Biochemist: I'd like to work through a nanobody against an HPr domain-containing protein from Paenibacillaceae. HPr proteins are best known as phosphate carriers in bacterial sugar uptake. Residue numbers simply count along each chain, so they don't follow an antibody numbering scheme.
Target sequence: MSGIGTKEIIDINRTASGFESSIVLHAGGRCIDVKSILGLTVTLVRDECYTLEIHGPDEVDAAVALLDAFAAAGLRVRMK
Starting nanobody sequence: EVQLVESGGGLVQAGGSLRLSCVASGIDDISEQMAWYRQPPGNERDWVATILGDYIFYADSVKGRFTVSRDNAKNTLYLQMNSLEPEDTATYYCWDFERFIWGQGTLVTVSS

Co-folded model of the target and the binder:
């Protein structure tokens, strides 16, 4: 069972918080607000695939930054 | 079996150019979401560029010098590297955000 650490969660959250766009991670049937540190404390595992959904004025820049941040944390994340 | 294979690396003098290829096999179409990364000797992997469909984004350190392109008919992602500097020395990797696979890497050495 491979969860991600506190540092990775904080790095992802800080990255997301720098953008105006709505940033949501889909985990099965659940939606996780990436700008919510409490929402990100749900167990994310490196063997699962997640889908990132971003809407807003800076959505393309946010997508690039978040895809990199999740990949750096060893998580399997793609855009919706 | 899906694989990414990089090629085109080598030894080049500062100011020179190289074109790297990332060929995808075992699939019908190359992914819409891909990236180039590089790992300098003894250092962490650095982001170089990301392609998301028709949009291409570059790290500040390579803007204006590197260009990403895609040839869907050949299932190939390219990285054209111009005005190379010794700091560009690294093993270059392509990454597929849709399939979560890395290529094996191709070494680029830039001599002064």
């Amino acid at each position: 069972m491979s969860g991600i650490g506190t540092k990775e969660i904080i790095d992802i959250n800080r990255t997301a918080s720098g953008f105006e766009s709505s940033i949501v991670l889909h985990a099965g049937g659940r939606c996780i607000d990436v700008k919510s540190i409490l929402g990100l404390t749900v167990t994310l595992v490196r063997d699962e695939c997640y889908t990132l959904e971003i809407h807003g004025p800076d959505e393309v820049d946010a997508a690039v930054a978040l895809l990199d941040a999740f990949a750096a944390a060893g998580l399997r994340v793609r855009m919706k | 079996e899906v694989q990414l294979v990089e090629s085109g690396g080598g030894l080049v003098q500062a100011g020179g150019s190289l074109r790297l290829s990332c060929v995808a096999s075992g699939i019908d179409d190359i992914s819409e979401q891909m990236a180039w990364y590089r790992q300098p000797p003894g250092n962490e992997r650095d982001w170089v560029a990301t392609i998301l469909g028709d949009y291409i984004f570059y790290a500040d350190s390579v803007k204006g010098r590197f260009t990403v392109s895609r040839d869907n008919a050949k299932n190939t992602l390219y990285l054209q590297m111009n005005s190379l500097e010794p700091e560009d020395t690294a093993t270059y990797y392509c990454w597929d955000f849709e399939r979560f696979i890395w290529g094996q890497g191709t070494l680029v050495t830039v001599s002064s």
How does this design sit on the target?

Structural biologist: Everything here is computed, not measured: the structures are models, and each effect on binding is inferred from how a structure prediction model rated the interface. In the starting model, the nanobody lies against a target helix running from Val60 to Ala71 and the neighbouring strand at Val77 to Met79, with the loop at Gly74 to Arg76 beside them. Much of that surface is greasy, but Asp68, Arg76 and Arg78 add charge. From the nanobody, CDR2 sends Leu52 to the target's Leu67, and Tyr55 and Phe57 to Val60, with Phe57 also reaching Val64. Trp47 in the framework touches Val64 as well. In CDR1, the Gln33 side chain hydrogen-bonds to the backbone of Met79. In CDR3, Phe97 meets Leu67, Phe100 lies over Cys49 and Arg76 to Arg78, and the backbone of Glu98 hydrogen-bonds to Arg78.

Biochemist: Let's start in CDR2 with Ile56Ala. Ile56 has no lasting contact with the target. What does this swap do to binding?

Structural biologist: It is predicted to weaken binding, so the starting design remains the incumbent. The model can't place Ala56 with any certainty, and Ile56 wasn't touching the target anyway, so the contacts don't explain the loss. An indirect effect through the CDR2 loop is possible, but that is a guess.

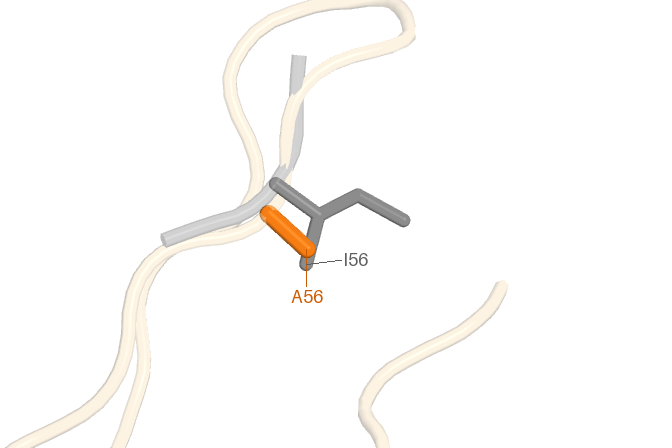
Close-up of Ile56Ala, with the old side chain in gray and the new one in orange; target residues would be blue, but none is close enough to be drawn. In every panel, a dashed line is a polar contact in that particular model; some don't hold up in repeat predictions, and the text doesn't count them.

Biochemist: Next, Trp95Phe in CDR3. Trp95 also lacks a steady partner on the target. How does this variant compare with the incumbent in affinity?

Structural biologist: It is expected to outperform the incumbent, and it takes over that role. Phe95 now rests on the target's Ala71, and Phe97 reaches Ala71 too. The backbone hydrogen bond of Glu98 moves from Arg78 to Arg76, while its side chain settles against Arg78. Phe100 gives up Cys49 and Val77. A smaller aromatic ring probably fits better beside a small alanine.

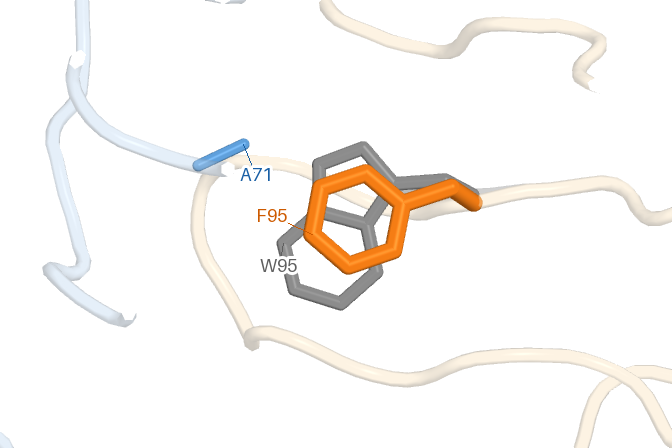
Close-up of Trp95Phe, with the target's Ala71.

Biochemist: Back to CDR2, with Leu52Gly. Leu52 makes only light contact with the target's Ala63, Leu67 and Met79. Does removing its side chain raise binding?

Structural biologist: It doesn't; the predictions have it lowering binding by a wide margin, and the Trp95Phe design stays in place. Gly52 has no reliable position in the model. Glycine has no side chain to offer a greasy surface, and it also makes a loop more flexible, so either could plausibly contribute.

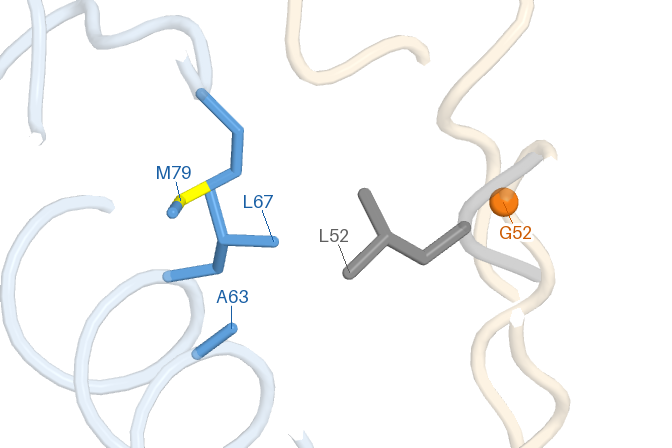
Close-up of Leu52Gly, laid onto the earlier design's pose, with the target's Ala63, Leu67 and Met79.

Biochemist: Now a pair in CDR3, Arg99Leu + Phe100Tyr. Arg99 just grazes the target's Arg76, while Phe100 now covers Ala71, Gly74, Leu75 and Arg76. Does the pair tighten or loosen the modelled complex?

Structural biologist: It tightens the modelled complex, and the double variant becomes the incumbent. Leu99 still only grazes Arg76. Tyr100 keeps all four of the old contacts, and its side chain adds a hydrogen bond to the backbone of Ala71. That extra bond is a likely reason, though the two swaps came together and this result can't separate them.

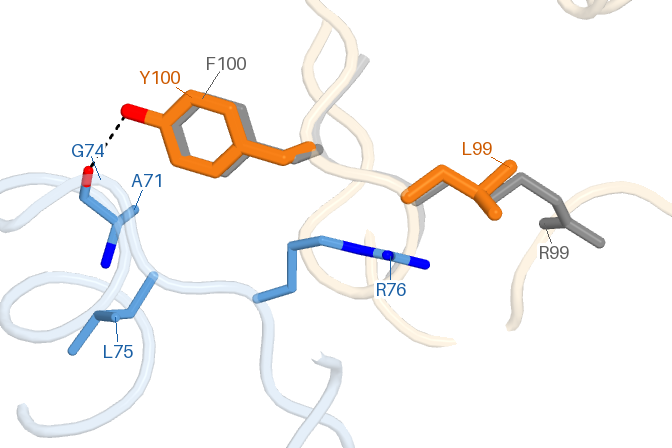
Close-up of Arg99Leu + Phe100Tyr, with the target's Ala71, Gly74, Leu75 and Arg76.

Biochemist: The next variant joins two loops: Leu52Asp + Tyr100Asn. Leu52 lies on the target's Leu67 and Met79, and Tyr100 has the contacts you just described. Would you call the result a stronger or weaker binder?

Structural biologist: Weaker, by prediction, and by a large margin; the incumbent is unchanged. Neither new residue can be placed with confidence. Both swaps put a smaller, polar side chain where a larger one had been covering the target, which probably costs greasy contact. How the damage divides between them is unknown.

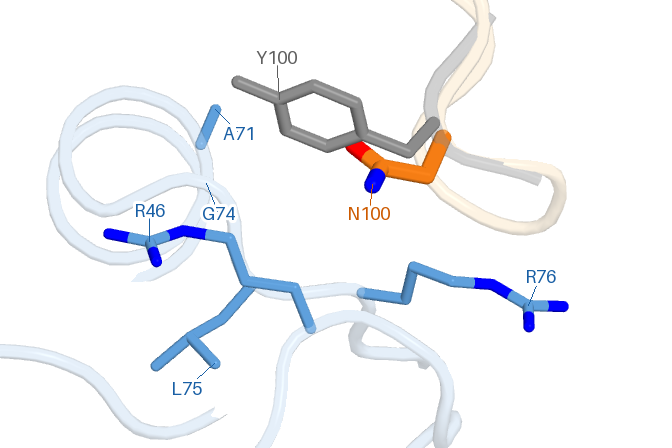
Close-up of Tyr100Asn from the double variant, laid onto the earlier design's pose, with the target's Arg46, Ala71, Gly74, Leu75 and Arg76.

Biochemist: What about Glu98Arg in CDR3? Glu98 forms a salt bridge with the target's Arg78 and lies against it, and its backbone hydrogen-bonds to Arg76. Is it correct to say that this variant outperforms the incumbent?

Structural biologist: Incorrect; it is predicted to underperform, so Glu98 stays. Arg98 still lies against Arg78 and gains a backbone-to-backbone hydrogen bond with Val77, but the salt bridge is gone. The likely problem is charge: an attraction has been replaced by two positive groups side by side.

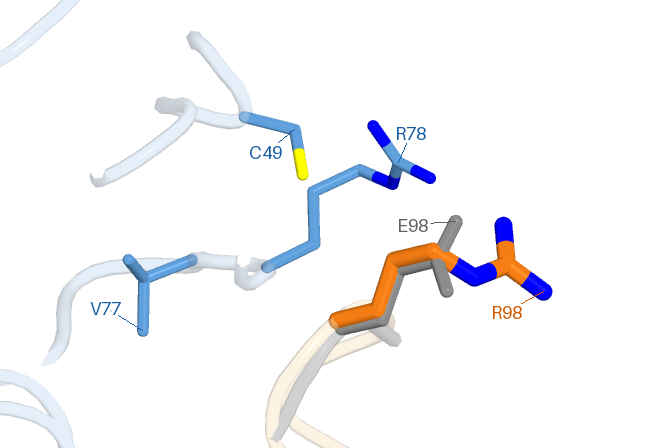
Close-up of Glu98Arg, with the target's Cys49, Val77 and Arg78.

Biochemist: Then Phe57Leu in CDR2. Phe57 sits on the target's Val60 and Val64. What does the swap do to binding?

Structural biologist: It is predicted to strengthen binding, and the variant is carried forward. Leu57 keeps both valines and adds Asp61. Nearby, the nanobody's Thr50 now meets Val64, and Tyr55 meets Val60. A plausible reading is that the smaller, more flexible leucine lets this patch fit together more closely.

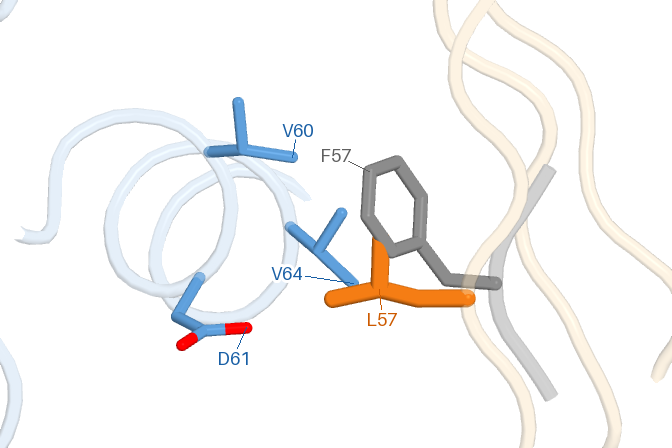
Close-up of Phe57Leu, with the target's Val60, Asp61 and Val64.

Biochemist: Staying in CDR2, consider Thr50Met + Leu52Ile. Thr50 touches the target's Val64, and Leu52 touches Met79. How does this pair compare with the incumbent in affinity?

Structural biologist: The model expects it to do better, so it becomes the incumbent. Met50 covers Val64 and Leu67, while Ile52 covers Ala63, Val64 and Leu67. Phe97 also gains a backbone-to-backbone hydrogen bond with Val77. One feature looks unhelpful: the nanobody's Asp46 now lies near the target's Asp68, which has the same charge. The broader greasy contact along the helix probably outweighs that, but credit can't be split between the two swaps.

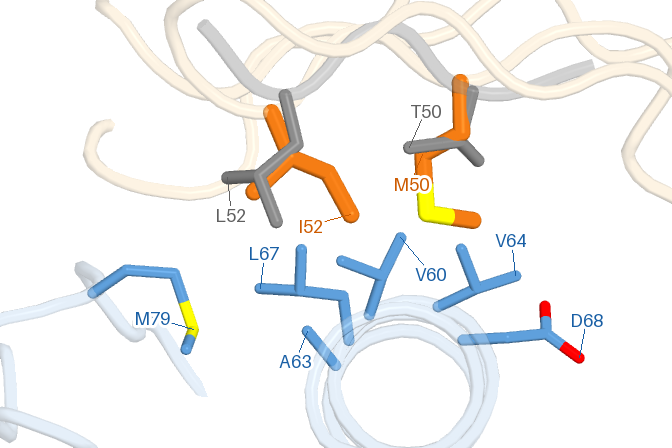
Close-up of Thr50Met + Leu52Ile, with the target's Val60, Ala63, Val64, Leu67, Asp68 and Met79.

Biochemist: Tyr55Lys is next, also in CDR2. Tyr55 leans on the target's Val60. Does the change raise binding?

Structural biologist: It doesn't; predicted binding is flat, and the incumbent keeps Tyr55. Lys55 also rests on Val60. Lysine's long carbon chain can probably supply the same modest greasy contact.

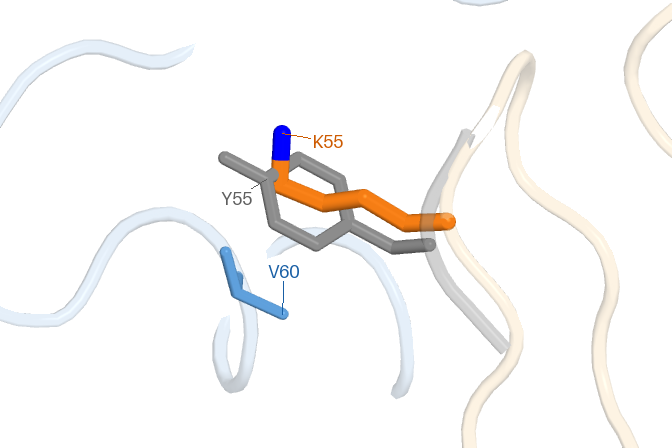
Close-up of Tyr55Lys, with the target's Val60.

Biochemist: In CDR1, let's try Gln33Asn. The Gln33 side chain hydrogen-bonds to the backbone of the target's Met79 and also touches that residue. Does the shorter side chain tighten or loosen the complex?

Structural biologist: Neither; the modelled complex holds about as well as before, and Gln33 is retained. Asn33 makes the same hydrogen bond and the same contact, and Ile52 picks up Met79. Both side chains end in an amide, which likely explains why they are interchangeable here.

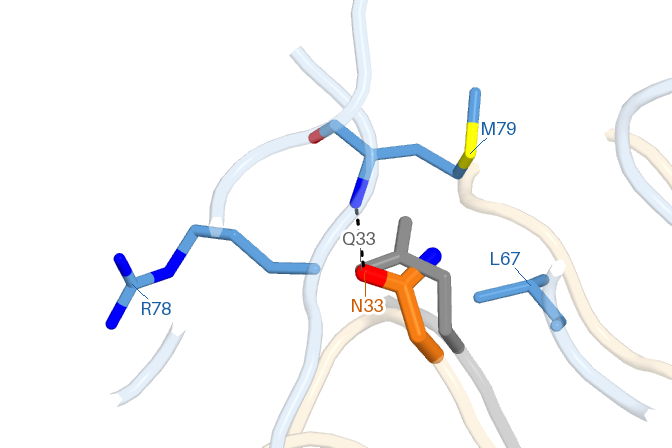
Close-up of Gln33Asn, with the target's Leu67, Arg78 and Met79.

Biochemist: Now Met50Val + Tyr55Lys. Met50 covers the target's Val64 and Leu67, and Tyr55 covers Val60. Would this be a stronger or weaker binder?

Structural biologist: Neither; it is predicted to be comparable, and nothing new is carried forward. Val50 keeps Val64 but loses Leu67, while Lys55 stays on Val60. Ile52 gives up Val64 and gains Met79. Valine is shorter but still greasy, which may be enough at position 50, at least alongside Lys55.

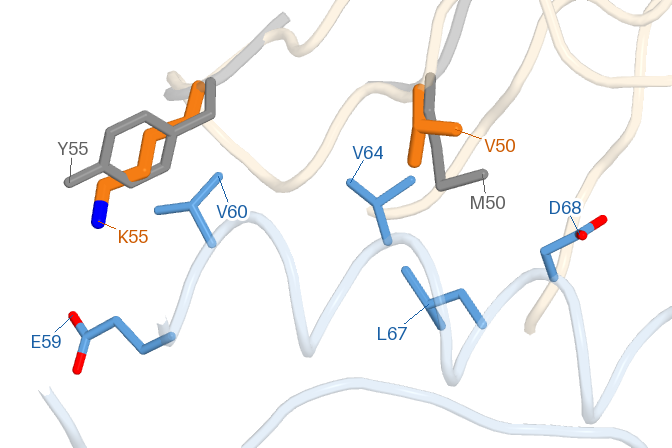
Close-up of Met50Val + Tyr55Lys, with the target's Glu59, Val60, Val64, Leu67 and Asp68.

Biochemist: Tyr100Phe would take away just the hydroxyl group in CDR3. At present the Tyr100 side chain hydrogen-bonds to the backbone of the target's Ala71 and covers Ala71, Gly74, Leu75 and Arg76. Is it correct that this variant outperforms the incumbent?

Structural biologist: Incorrect; the prediction puts it behind, and Tyr100 stays. Phe100 touches the same four residues but can't make the hydrogen bond. Since this is a single swap, it supports the idea that the hydroxyl group matters, and that Tyr100 helped when it arrived with Leu99.

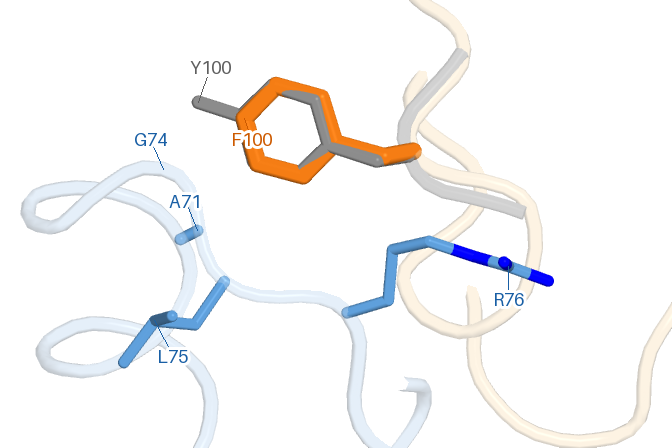
Close-up of Tyr100Phe, with the target's Ala71, Gly74, Leu75 and Arg76.

Biochemist: Another CDR3 pair: Phe97Leu + Tyr100Ser. Phe97 touches the target's Leu67 and Ala71 and shares a backbone-to-backbone hydrogen bond with Val77. Tyr100 is as before. What does this do to binding?

Structural biologist: It is predicted to weaken binding, so the incumbent stands. Leu97 keeps Leu67 and the backbone bond but loses Ala71. Ser100 now hydrogen-bonds through its side chain to the backbone of Gly74 and touches only Arg76. The loss of two aromatic rings, and the surface they covered, is the probable cause, with each swap's share unresolved.

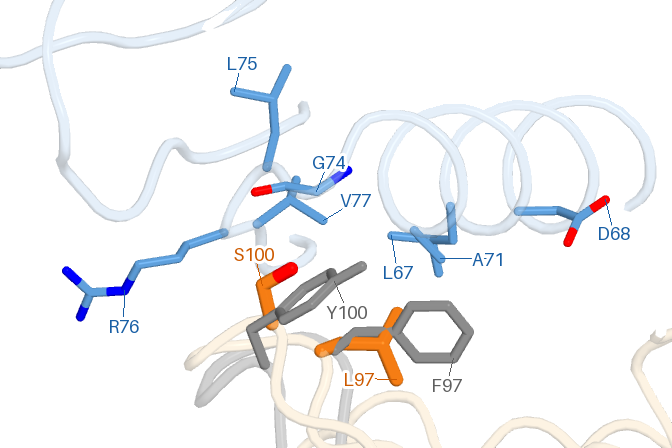
Close-up of Phe97Leu + Tyr100Ser, with the target's Leu67, Asp68, Ala71, Gly74, Leu75, Arg76 and Val77.

Biochemist: And Tyr100Leu alone, starting from the same Tyr100 contacts? How would its affinity compare with the incumbent's?

Structural biologist: It is expected to fall short, and Tyr100 is kept again. Leu100 still covers Gly74, Leu75 and Arg76, but it loses both the contact and the hydrogen bond with Ala71. Greasy character alone doesn't seem to replace tyrosine here.

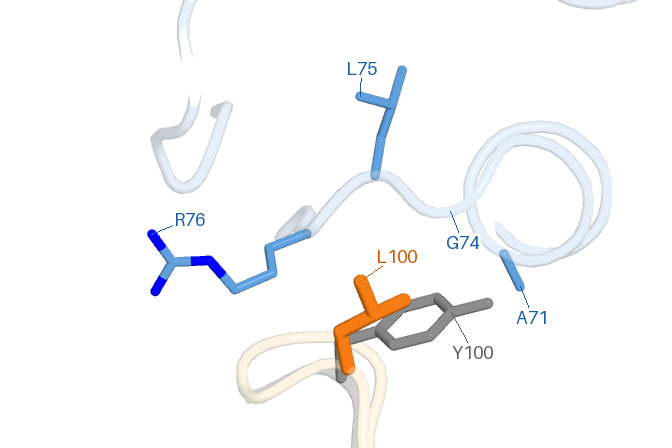
Close-up of Tyr100Leu, with the target's Ala71, Gly74, Leu75 and Arg76.

Biochemist: Let's combine CDR1 and CDR3 in Gln33Asn + Phe97Tyr. Gln33 holds the target's Met79, and Phe97 has Leu67, Ala71 and the backbone bond to Val77. Does this raise binding?

Structural biologist: It doesn't; predicted binding stays level, and the incumbent carries on. Asn33 keeps its hydrogen bond to Met79's backbone but now rests on Arg78. Tyr97 reproduces every contact Phe97 made. Keeping an aromatic ring there is probably what counts.

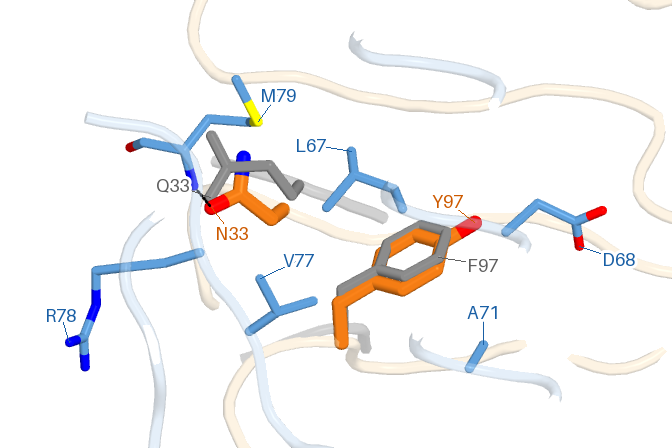
Close-up of Gln33Asn + Phe97Tyr, with the target's Leu67, Asp68, Ala71, Val77, Arg78 and Met79.

Biochemist: Ile56Ala returns, now as Ile56Ala + Phe97Tyr. Ile56 still has no steady target contact, and Phe97 is unchanged. Does the model show a tighter or looser complex?

Structural biologist: Looser, by a large predicted margin, so neither swap is adopted. Tyr97 again matches Phe97's contacts, and Ala56 touches nothing steadily. Elsewhere, Trp47 loses Asp68 and Ile52 loses Ala63. Suspicion falls on Ala56, because it was unfavorable alone in the starting design, while Tyr97 was harmless alongside Asn33. The contacts still don't show how Ile56 helps.

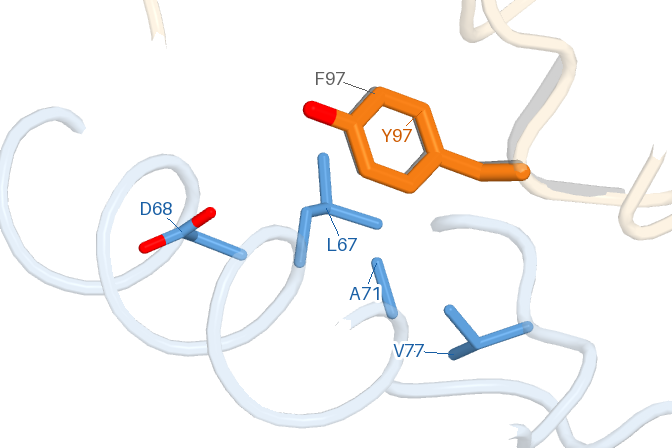
Close-up of Phe97Tyr from the double variant, with the target's Leu67, Asp68, Ala71 and Val77.

Biochemist: How about Leu99Asp in CDR3? Leu99 only brushes the target's Arg76. Stronger or weaker?

Structural biologist: Neither; the prediction is comparable to before, and Leu99 remains. Asp99 only brushes Arg76 too. Opposite charges might have been expected to help, but the contact is probably too slight for the side chain to matter much.

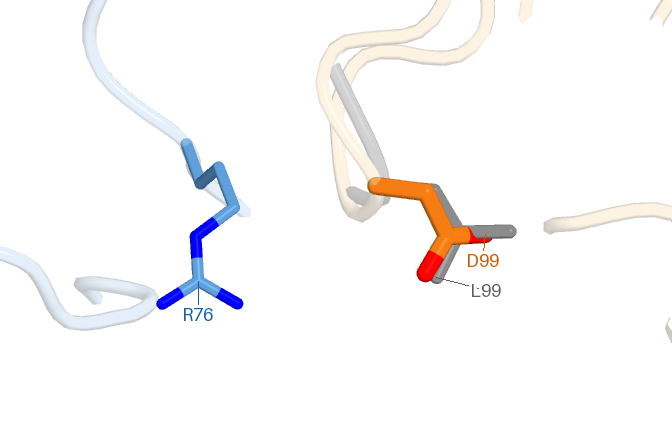
Close-up of Leu99Asp, with the target's Arg76.

Biochemist: One more CDR3 pair, Phe95Met + Glu98Asp. Phe95 rests on the target's Ala71. Glu98 has its salt bridge and contact with Arg78, plus backbone hydrogen bonds to Arg76 and Val77. Is it correct that this variant outperforms the incumbent?

Structural biologist: Incorrect; it is predicted to underperform by a large margin, and the incumbent is kept. Met95 scarcely reaches Ala71. Asp98 keeps the salt bridge and the bond to Arg76 but loses the backbone bond to Val77. Asp98 has the same charge on a shorter side chain, so charge alone evidently isn't enough to rescue the pair. The blame can't be divided further.

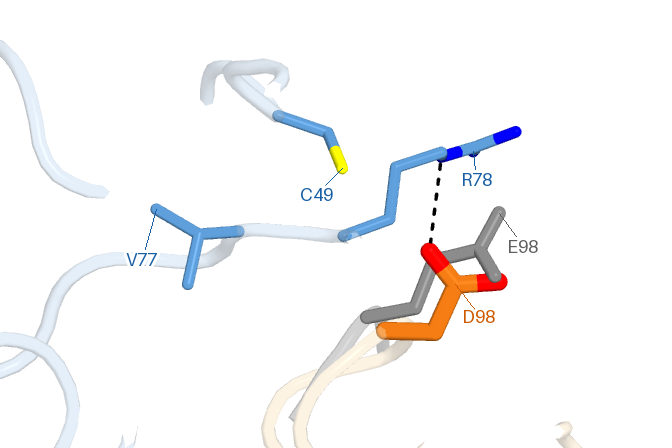
Close-up of Glu98Asp from the double variant, with the target's Cys49, Val77 and Arg78.

Biochemist: So which design finishes on top?

Structural biologist: The one that gained Thr50Met + Leu52Ile. Relative to the start, it also carries Phe57Leu, Trp95Phe, Arg99Leu and Phe100Tyr. It is predicted to bind far better than the starting design, and the model is confident of its interface, though whether it really binds is unknown.
Final nanobody sequence: EVQLVESGGGLVQAGGSLRLSCVASGIDDISEQMAWYRQPPGNERDWVAMIIGDYILYADSVKGRFTVSRDNAKNTLYLQMNSLEPEDTATYYCFDFELYIWGQGTLVTVSS

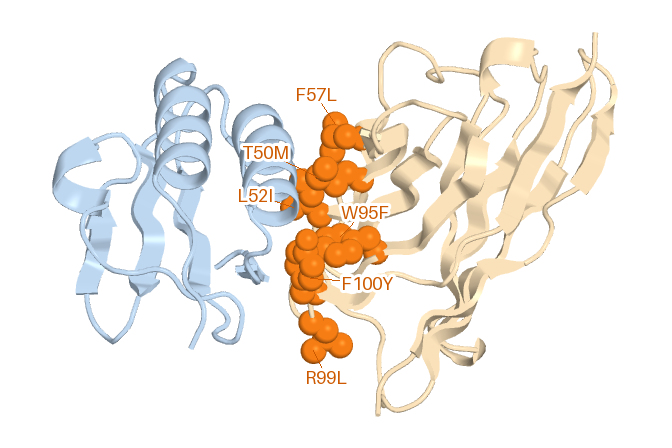
The whole final complex, with the target in pale blue, the nanobody in pale orange, and the side chains that differ from the start as orange spheres.

Biochemist: What, then, does this target want from a binder?

Structural biologist: The predictions favor a greasy CDR2 face against the helix from Val60 to Leu67. Position 52 wants an aliphatic side chain: glycine does badly there, and aspartate does badly in a pair. Leucine is preferred to phenylalanine at 57. Methionine suits 50, and valine seems adequate alongside Lys55. Keep Ile56, even though its benefit is unexplained.

In CDR3, position 100 is the clearest case. Tyrosine both covers the surface around Ala71 to Arg76 and hydrogen-bonds to Ala71's backbone; phenylalanine and leucine each fall short alone, as do serine and asparagine in pairs. Phenylalanine is favored over tryptophan at 95, while methionine there is doubtful. An aromatic residue seems to suit 97, where leucine was tried only in a losing pair. Position 98 wants glutamate facing Arg78: avoid a positive charge, and treat aspartate with caution.

Some positions are forgiving. Gln33 or Asn33 can hold Met79's backbone, Tyr55 or Lys55 can cover Val60, and position 99 accepts leucine or aspartate. Asp46, close to the target's like-charged Asp68, was never varied, so it remains an open question.